# A nanobody on a helical face of a HEAT repeat protein

The surface our binder covers is mostly helix, with a leucine-rich patch bordered by glutamines and glutamates. It belongs to a HEAT repeat domain-containing protein from Cyanobacteriota, and the binder is a nanobody of 121 residues.

Target sequence: MKKISEIDPLAKQRVTPSPSQRQKLLENRLQQEKEQGYQQLVELCLLGEYDAANQLAKNNPNWGYKIVAGEVIEKLGNEV

Starting nanobody: QVQLQESGGGLVQPGGSLRLSCAASGRTLSGINMSWFRQAPGKEREFVAVAWWSSGSTFYADSVQGRFTVSRDDAKNTVYLQMNSLKPEDTAVYYCAILIRYSADYSEIYWGQGTQVTVSS

Predicted structure:
């Protein structure tokens, strides 16, 4: 029976990311959440549920979307 | 050809609970978001809840938040709506629905036949 350290010395434990690696991981996760949020808002709009889509967008201001005329629109950088 | 069938409706007193089921046939629910709607007499159909596939999260209309819980059992190809603390204003026919996107410009909404929920003393 071979130990993991004998087969793959880089696989012995989880590596704590550096500060710059942690920043990049956070940015990727936030972008994935924004993309998932966009798809959720689009689906509610396709269902004709514009008030529900607007409520979901308001509940998640960090996604940066709003609903205008039944469409999902990205907010400008200075919008609240 | 997908078919949705709701069940579990009935008459209940205010403050009571019901659990609705929506069984799908003709297609698995894998990869598909599941929604609940309701329509009271003389009113437009309204959104109640959605169970998102990708994130596994849920979203609710304000009128039912905290009282209703949507869940899914993919092995049974079924979605549920647990309704607690029911009020007379929850009286409606409840429908499950799915949206299937066939292309960037074409989608269809599939509805169940509905199940009646009546909340009355």
């Amino acid at each position: 029976m071979k130990k993991i350290s004998e087969i793959d010395p880089l696989a012995k434990q989880r590596v704590t990311p550096s500060p710059s690696q942690r920043q990049k991981l956070l940015e990727n996760r936030l972008q994935q959440e924004k993309e998932q949020g966009y798809q959720q808002l689009v689906e509610l709009c396709l269902l004709g549920e514009y008030d529900a889509a607007n409520q979901l967008a308001k509940n998640n201001p960090n996604w940066g979307y709003k609903i205008v005329a039944g469409e999902v629109i990205e907010k400008l950088g200075n919008e609240v | 050809q997908v078919q949705l069938q709701e069940s579990g409706g009935g008459l209940v007193q205010p403050g009571g609970s019901l659990r609705l089921s929506c069984a799908a046939s003709g297609r698995t629910l894998s990869g598909i978001n599941m929604s609940w709607f309701r329509q009271a007499p003389g009113k437009e159909r309204e959104f109640v809840a959605v169970a998102w596939w990708s994130s596994g999260s849920t979203f609710y209309a304000d009128s039912v938040q905290g009282r209703f819980t949507v869940s899914r059992d993919d092995a049974k190809n079924t979605v549920y709506l647990q309704m607690n603390s029911l009020k007379p204003e929850d009286t409606a026919v409840y429908y499950c629905a799915i949206l299937i996107r066939y292309s960037a410009d074409y989608s269809e909404i599939y509805w169940g036949q509905g199940t009646q929920v009546t909340v009355s003393s």

Every structure and outcome we discuss is a computational prediction, and none comes from an assay. Residues are numbered sequentially along each chain, without an antibody numbering scheme.

In the starting model, the nanobody's framework residues F37 and F47 lie against the target around L44, L47, E49 and A52. From CDR1, N33 hydrogen-bonds to target E43. CDR2 brings in W52, S55 and F59, while CDR3 supplies L99, R101 and I109.

Each design makes one or two substitutions in the current lead, the best nanobody so far. We begin with the starting sequence in that role.

## Design 1: F59H and L99M

Engineered into the current lead, F59H and L99M are predicted to loosen binding greatly. In the lead, F59 covers target L44, A52 and L56, and L99 rests against target L46 and L47. Histidine is more polar than phenylalanine, and methionine more flexible than leucine, so either could weaken a hydrophobic contact. The variant has no reliable docked position, so we cannot inspect its contacts.

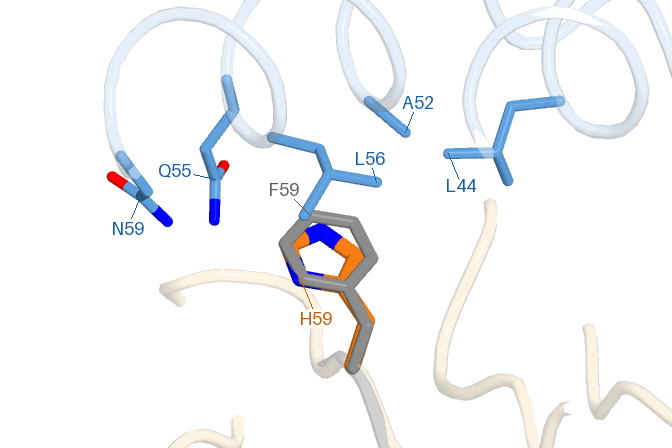
F59H is overlaid on the earlier pose near target L44, A52 and L56, with the old side chain gray, the new one orange and target residues blue. These views use one predicted model apiece and draw its polar contacts as dashes; some don't hold up in repeat predictions, and the text doesn't count them.

## Design 2: F59V and L99Q

F59V with L99Q likely disfavors complex formation by a wide margin, and no dependable binding geometry emerges. Valine stays hydrophobic but may be too short to span target L44, A52 and L56. Glutamine would bring a polar amide to target L46 and L47, whose side chains offer no hydrogen bonds. We cannot divide the loss between them.

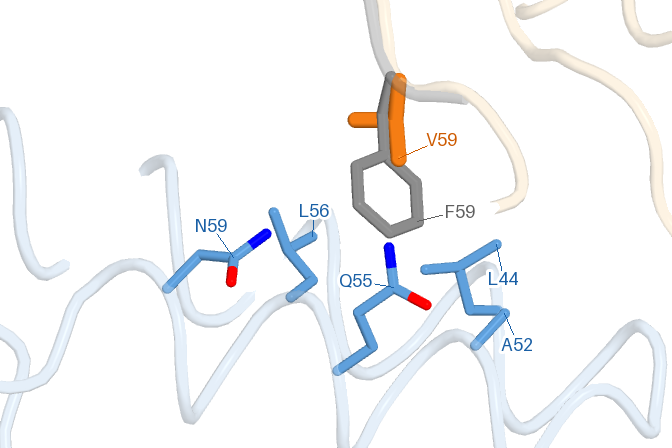
F59V is overlaid on the earlier pose beside target L44, A52 and L56.

## Design 3: W52N and R101I

Where W52N and R101I are made, predicted affinity falls steeply, and the nanobody's placement becomes uncertain. W52 normally lies across target Q40, E43 and L44, a surface that asparagine is probably too small to cover. R101 hydrogen-bonds to target Q39 and leans on L46. Isoleucine might keep the leucine contact, but its side chain cannot make that bond.

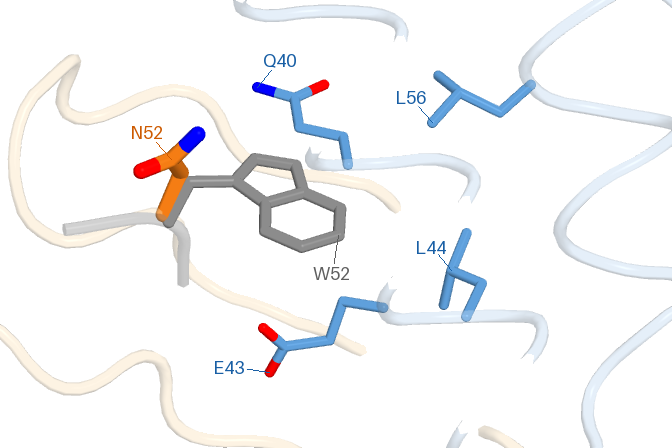
W52N is overlaid on the earlier pose near target Q40, E43, L44 and L56.

## Design 4: S57E

As for S57E, the nanobody is expected to bind much more loosely, with no well-defined complex. S57, in CDR2, only grazes target Q40, so the old contacts do little to explain so large a loss. Glutamate may be too long here, or its charge may be unwelcome on a face that already carries E43 and E49.

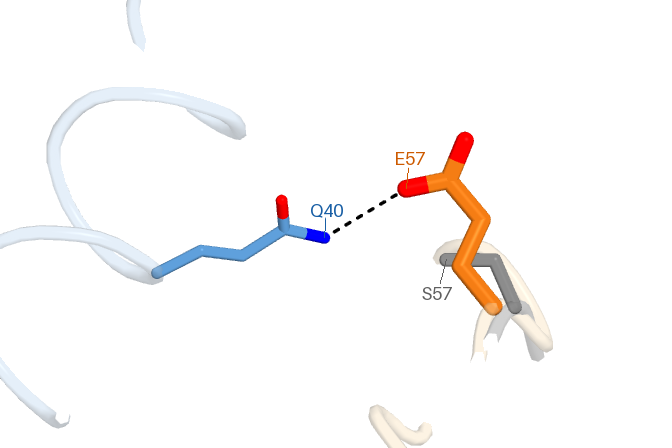
S57E is shown beside target Q40.

## Design 5: L99V

Introduced into the current lead, L99V loosens predicted binding. Leucine touches target L46 and L47, whereas valine keeps L47, loses L46 and meets E43. Both side chains are hydrophobic, so the inference concerns reach and shape: valine is a carbon shorter and branches nearer the backbone. Contact with a glutamate seems a poor exchange for contact with a leucine.

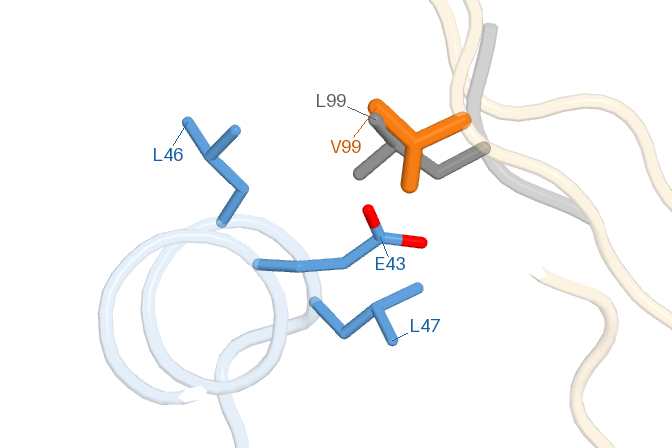
L99V is shown with target E43, L46 and L47.

## Design 6: M34Y

M34Y likely disfavors complex formation. Neither methionine nor tyrosine at this CDR1 position makes lasting contact with the target. The visible change is at the nanobody's W52, which trades its close packing against target E43 for a hydrogen bond to it. The bulky tyrosine may shift the neighboring loops, though the contacts alone do not explain the loss.

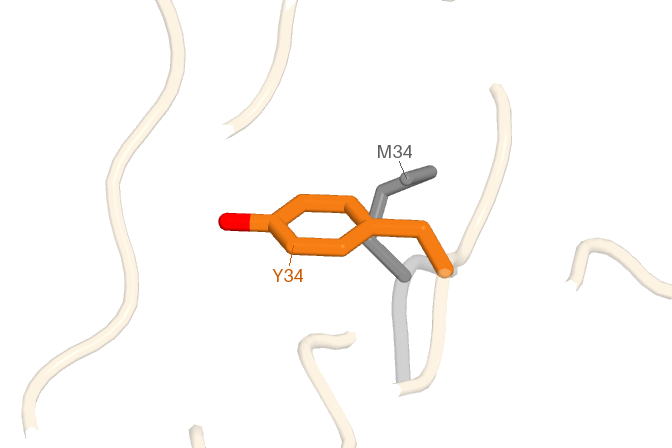
M34Y is shown with no target residue close enough to draw.

## Design 7: S35N and F59P

With S35N and F59P in place, computed affinity drops sharply, and the model settles on no convincing arrangement. S35 sits at the fringe of target L47, where a larger amide could crowd the interface. Proline removes the ring that covers target L44, A52 and L56, and it also constrains the nanobody's backbone. Either substitution could be responsible.

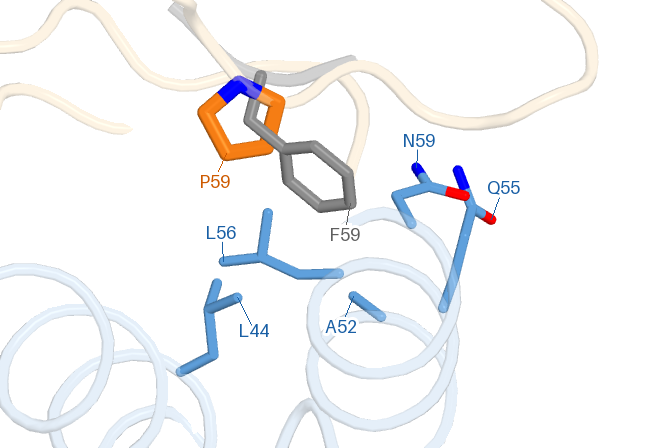
F59P is overlaid on the earlier pose near target L44, A52 and L56.

## Design 8: N33R and S54D

Turning to N33R and S54D, we get a prediction of far looser binding and no trustworthy complex. N33 nestles against target E43 and hydrogen-bonds to it. Arginine could in principle pair with that glutamate, but it may be too long for the space. Meanwhile, aspartate adds a negative charge where S54 just brushes target Q36.

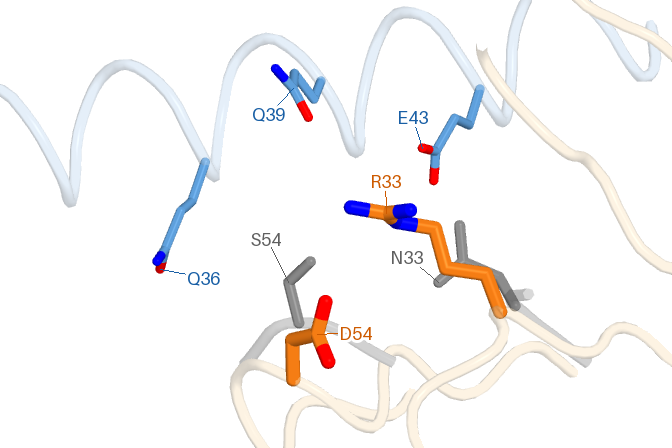
N33R and S54D are shown with target Q36, Q39 and E43.

## Design 9: F59Q and I109Y

Built into the current lead, F59Q and I109Y weaken predicted binding severely, leaving the docking unresolved. Glutamine replaces the aromatic contact with target L44, A52 and L56 by a flexible, polar side chain. I109 sits against target L47, and tyrosine may be too bulky to take its place. Both substitutions disturb the leucine patch, and their effects cannot be separated.

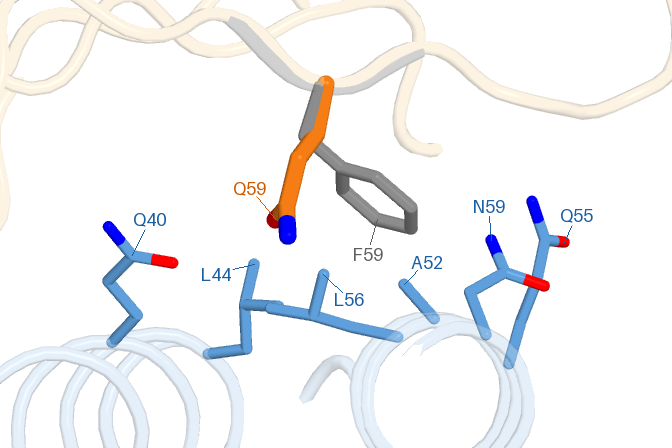
F59Q is overlaid on the earlier pose near target L44, A52 and L56.

## Design 10: S55G and F59D

S55G with F59D likely works strongly against complex formation, and no clear binding mode remains. Glycine lacks the hydroxyl group of S55, a residue that hydrogen-bonds to target Q40. Aspartate would put a charge against target L44, A52 and L56, and burying a charge on such a nonpolar surface is generally costly.

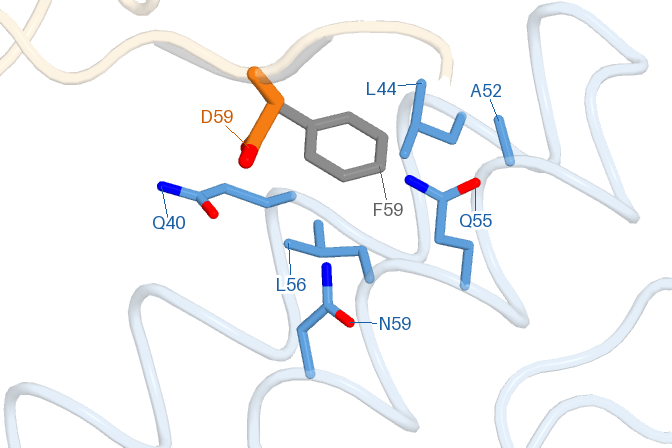
F59D is overlaid on the earlier pose near target L44, A52 and L56.

## Design 11: N33K and S55T

Where N33K and S55T are made, modelled affinity slips a long way, and the nanobody cannot be placed with confidence. On paper, lysine complements target E43, and threonine keeps a hydroxyl for target Q40. Both are larger than the residues they replace, however, so the original hydrogen bonds may depend on a close fit.

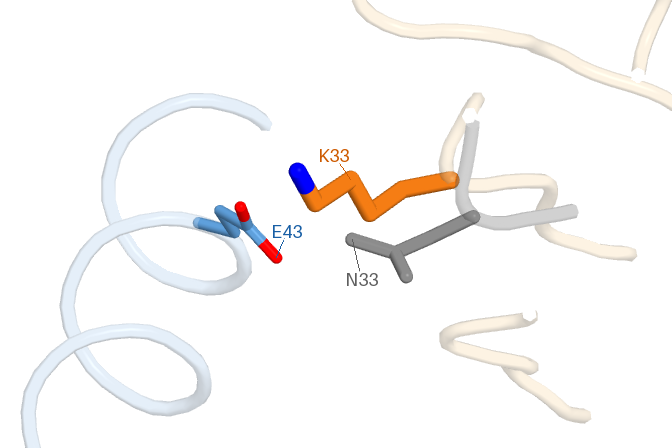
N33K is shown next to target E43.

## Design 12: N33D and R101F

For N33D with R101F, the prediction is much looser binding, without a credible docked structure. Aspartate matches asparagine in size but would face target E43 with a like charge. Phenylalanine could touch target L46, yet it gives up both the positive charge of R101 and its side-chain capacity to bond with target Q39.

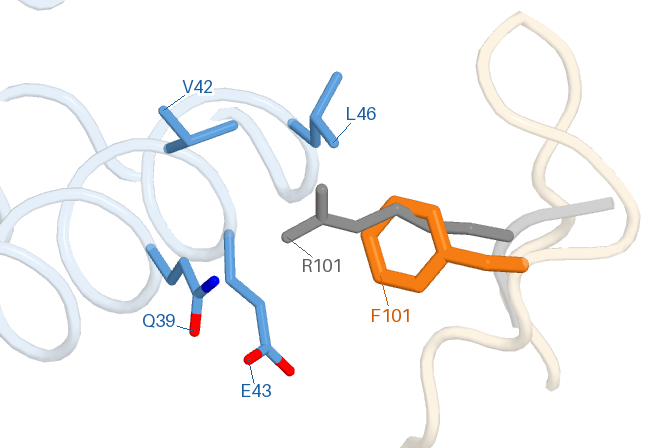
R101F is shown among target Q39, V42, E43 and L46.

## Design 13: N33Y

Engineered into the current lead, N33Y is predicted to loosen binding drastically, and the bound orientation becomes unreliable. Here position 33 changes alone, so we can assign the loss to it. Tyrosine can donate a hydrogen bond, but its ring probably cannot fit where asparagine meets target E43. A need for a small, uncharged partner would also fit the arginine, lysine and aspartate designs.

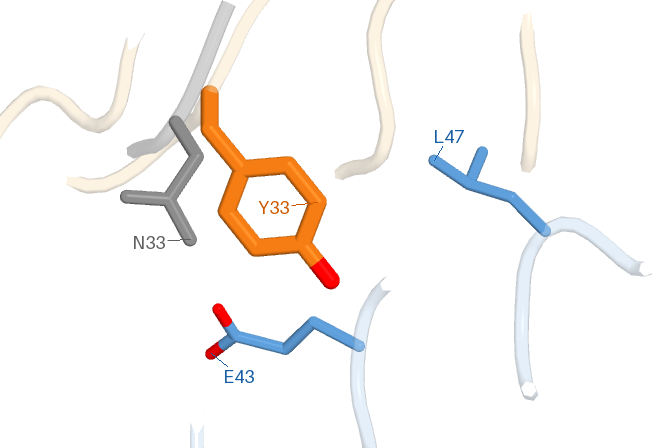
N33Y is shown near target E43 and L47.

## Design 14: S54I and R101E

S54I with R101E likely disfavors the complex heavily, and the model finds no secure placement. Isoleucine puts a branched hydrocarbon near the polar target Q36, which serine scarcely reaches. Glutamate replaces the arginine that engages target Q39 and L46, reversing the charge close to target E43. Repulsion is plausible, although this pair does not isolate it.

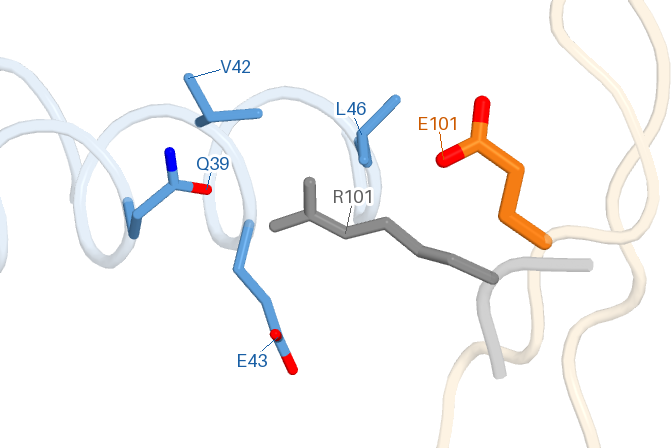
R101E is overlaid on the earlier pose near target Q39, V42, E43 and L46.

## Design 15: S55H and R101T

With S55H and R101T, expected affinity plunges, and the geometry of the complex is left in doubt. Histidine puts a ring where the small serine bonds to target Q40. Threonine is probably too short to reach target Q39 and L46 as arginine does. Both new residues can form hydrogen bonds, but that helps only when a partner lies at the right distance.

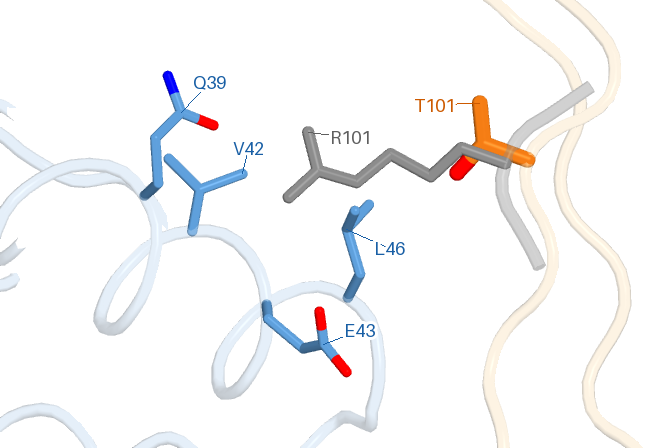
R101T is overlaid on the earlier pose near target Q39, V42, E43 and L46.

## Design 16: S54Q

As for S54Q, the nanobody is predicted to bind more tightly. Serine only skims target Q36, while the longer glutamine settles against it. The gain plausibly comes from extra contact by a neutral, polar side chain that suits this exposed edge. Aspartate and isoleucine appear here only alongside other substitutions, so they offer no clean comparison. We carry S54Q forward, and this design becomes the current lead.

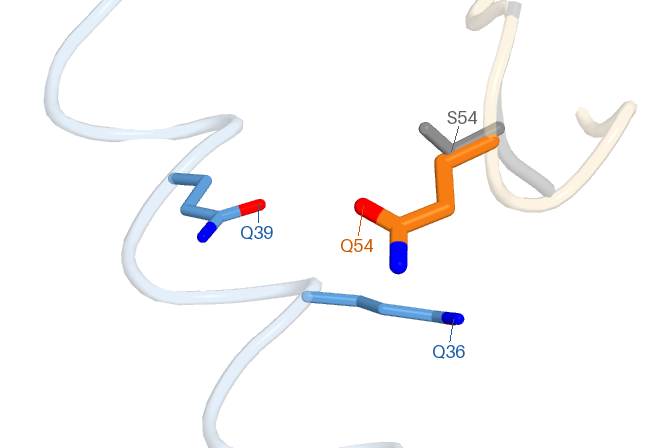
S54Q is shown with target Q36 and Q39.

## Design 17: W52F and I109V

Added to the current lead, W52F and I109V likely favor complex formation. Phenylalanine keeps tryptophan's contacts with target Q40 and E43 but exchanges L44 for L56. Valine, like isoleucine, rests against target L47. Elsewhere on the nanobody, S57 gains a hydrogen bond to target Q40, and F59 extends its contact to target Q55.

Slightly smaller side chains of the same character may let the surfaces sit closer, although neither substitution can take the credit alone. Both are carried forward.

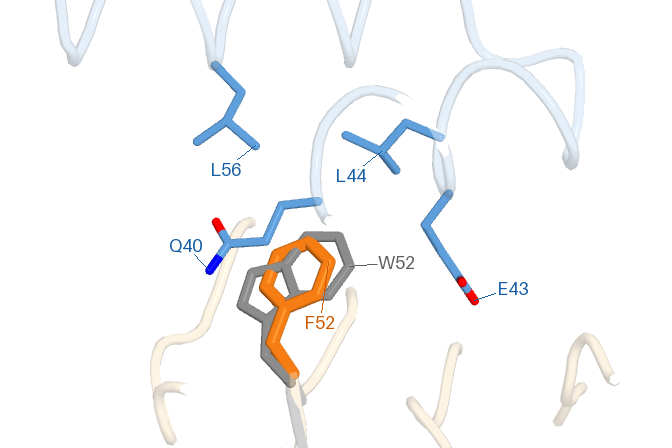
W52F is shown with target Q40, E43, L44 and L56.

## What this target wants from a binder

The best design overall carries W52F, S54Q and I109V. It is predicted to bind far better than the starting nanobody, and its modelled interface is of moderate confidence.

Final nanobody: QVQLQESGGGLVQPGGSLRLSCAASGRTLSGINMSWFRQAPGKEREFVAVAFWQSGSTFYADSVQGRFTVSRDDAKNTVYLQMNSLKPEDTAVYYCAILIRYSADYSEVYWGQGTQVTVSS

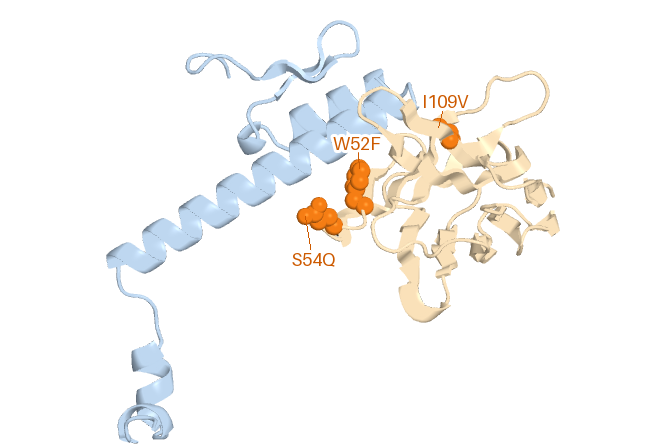
The whole final complex is shown with the target pale blue, the binder pale orange, and the side chains changed by W52F, S54Q and I109V as orange spheres.

The predictions favor aromatic and aliphatic cover for the target's leucines. On the binder, that means phenylalanine at 52 and 59, leucine at 99 for its reach to target L46, and a compact hydrophobic residue such as valine at 109. Framework F37 and F47 complete this surface, though neither is varied here.

Along the polar border, the predictions favor binder N33 against target E43, Q54 against target Q36, and the small S55 and S57 bonding to target Q40. In the final model, binder R101 bonds to both the side chain and backbone of target Q39, forms a salt bridge with E43 and touches L46. Every design that replaces F59 or R101 fares far worse, but each carries a second substitution, so the case for keeping them is suggestive.

The clearest things to avoid in the binder, on these predictions, are tyrosine at 33 or 34, glutamate at 57 and valine at 99. The paired substitutions add a more tentative warning against placing polar groups on the leucine patch or negative charge near target E43.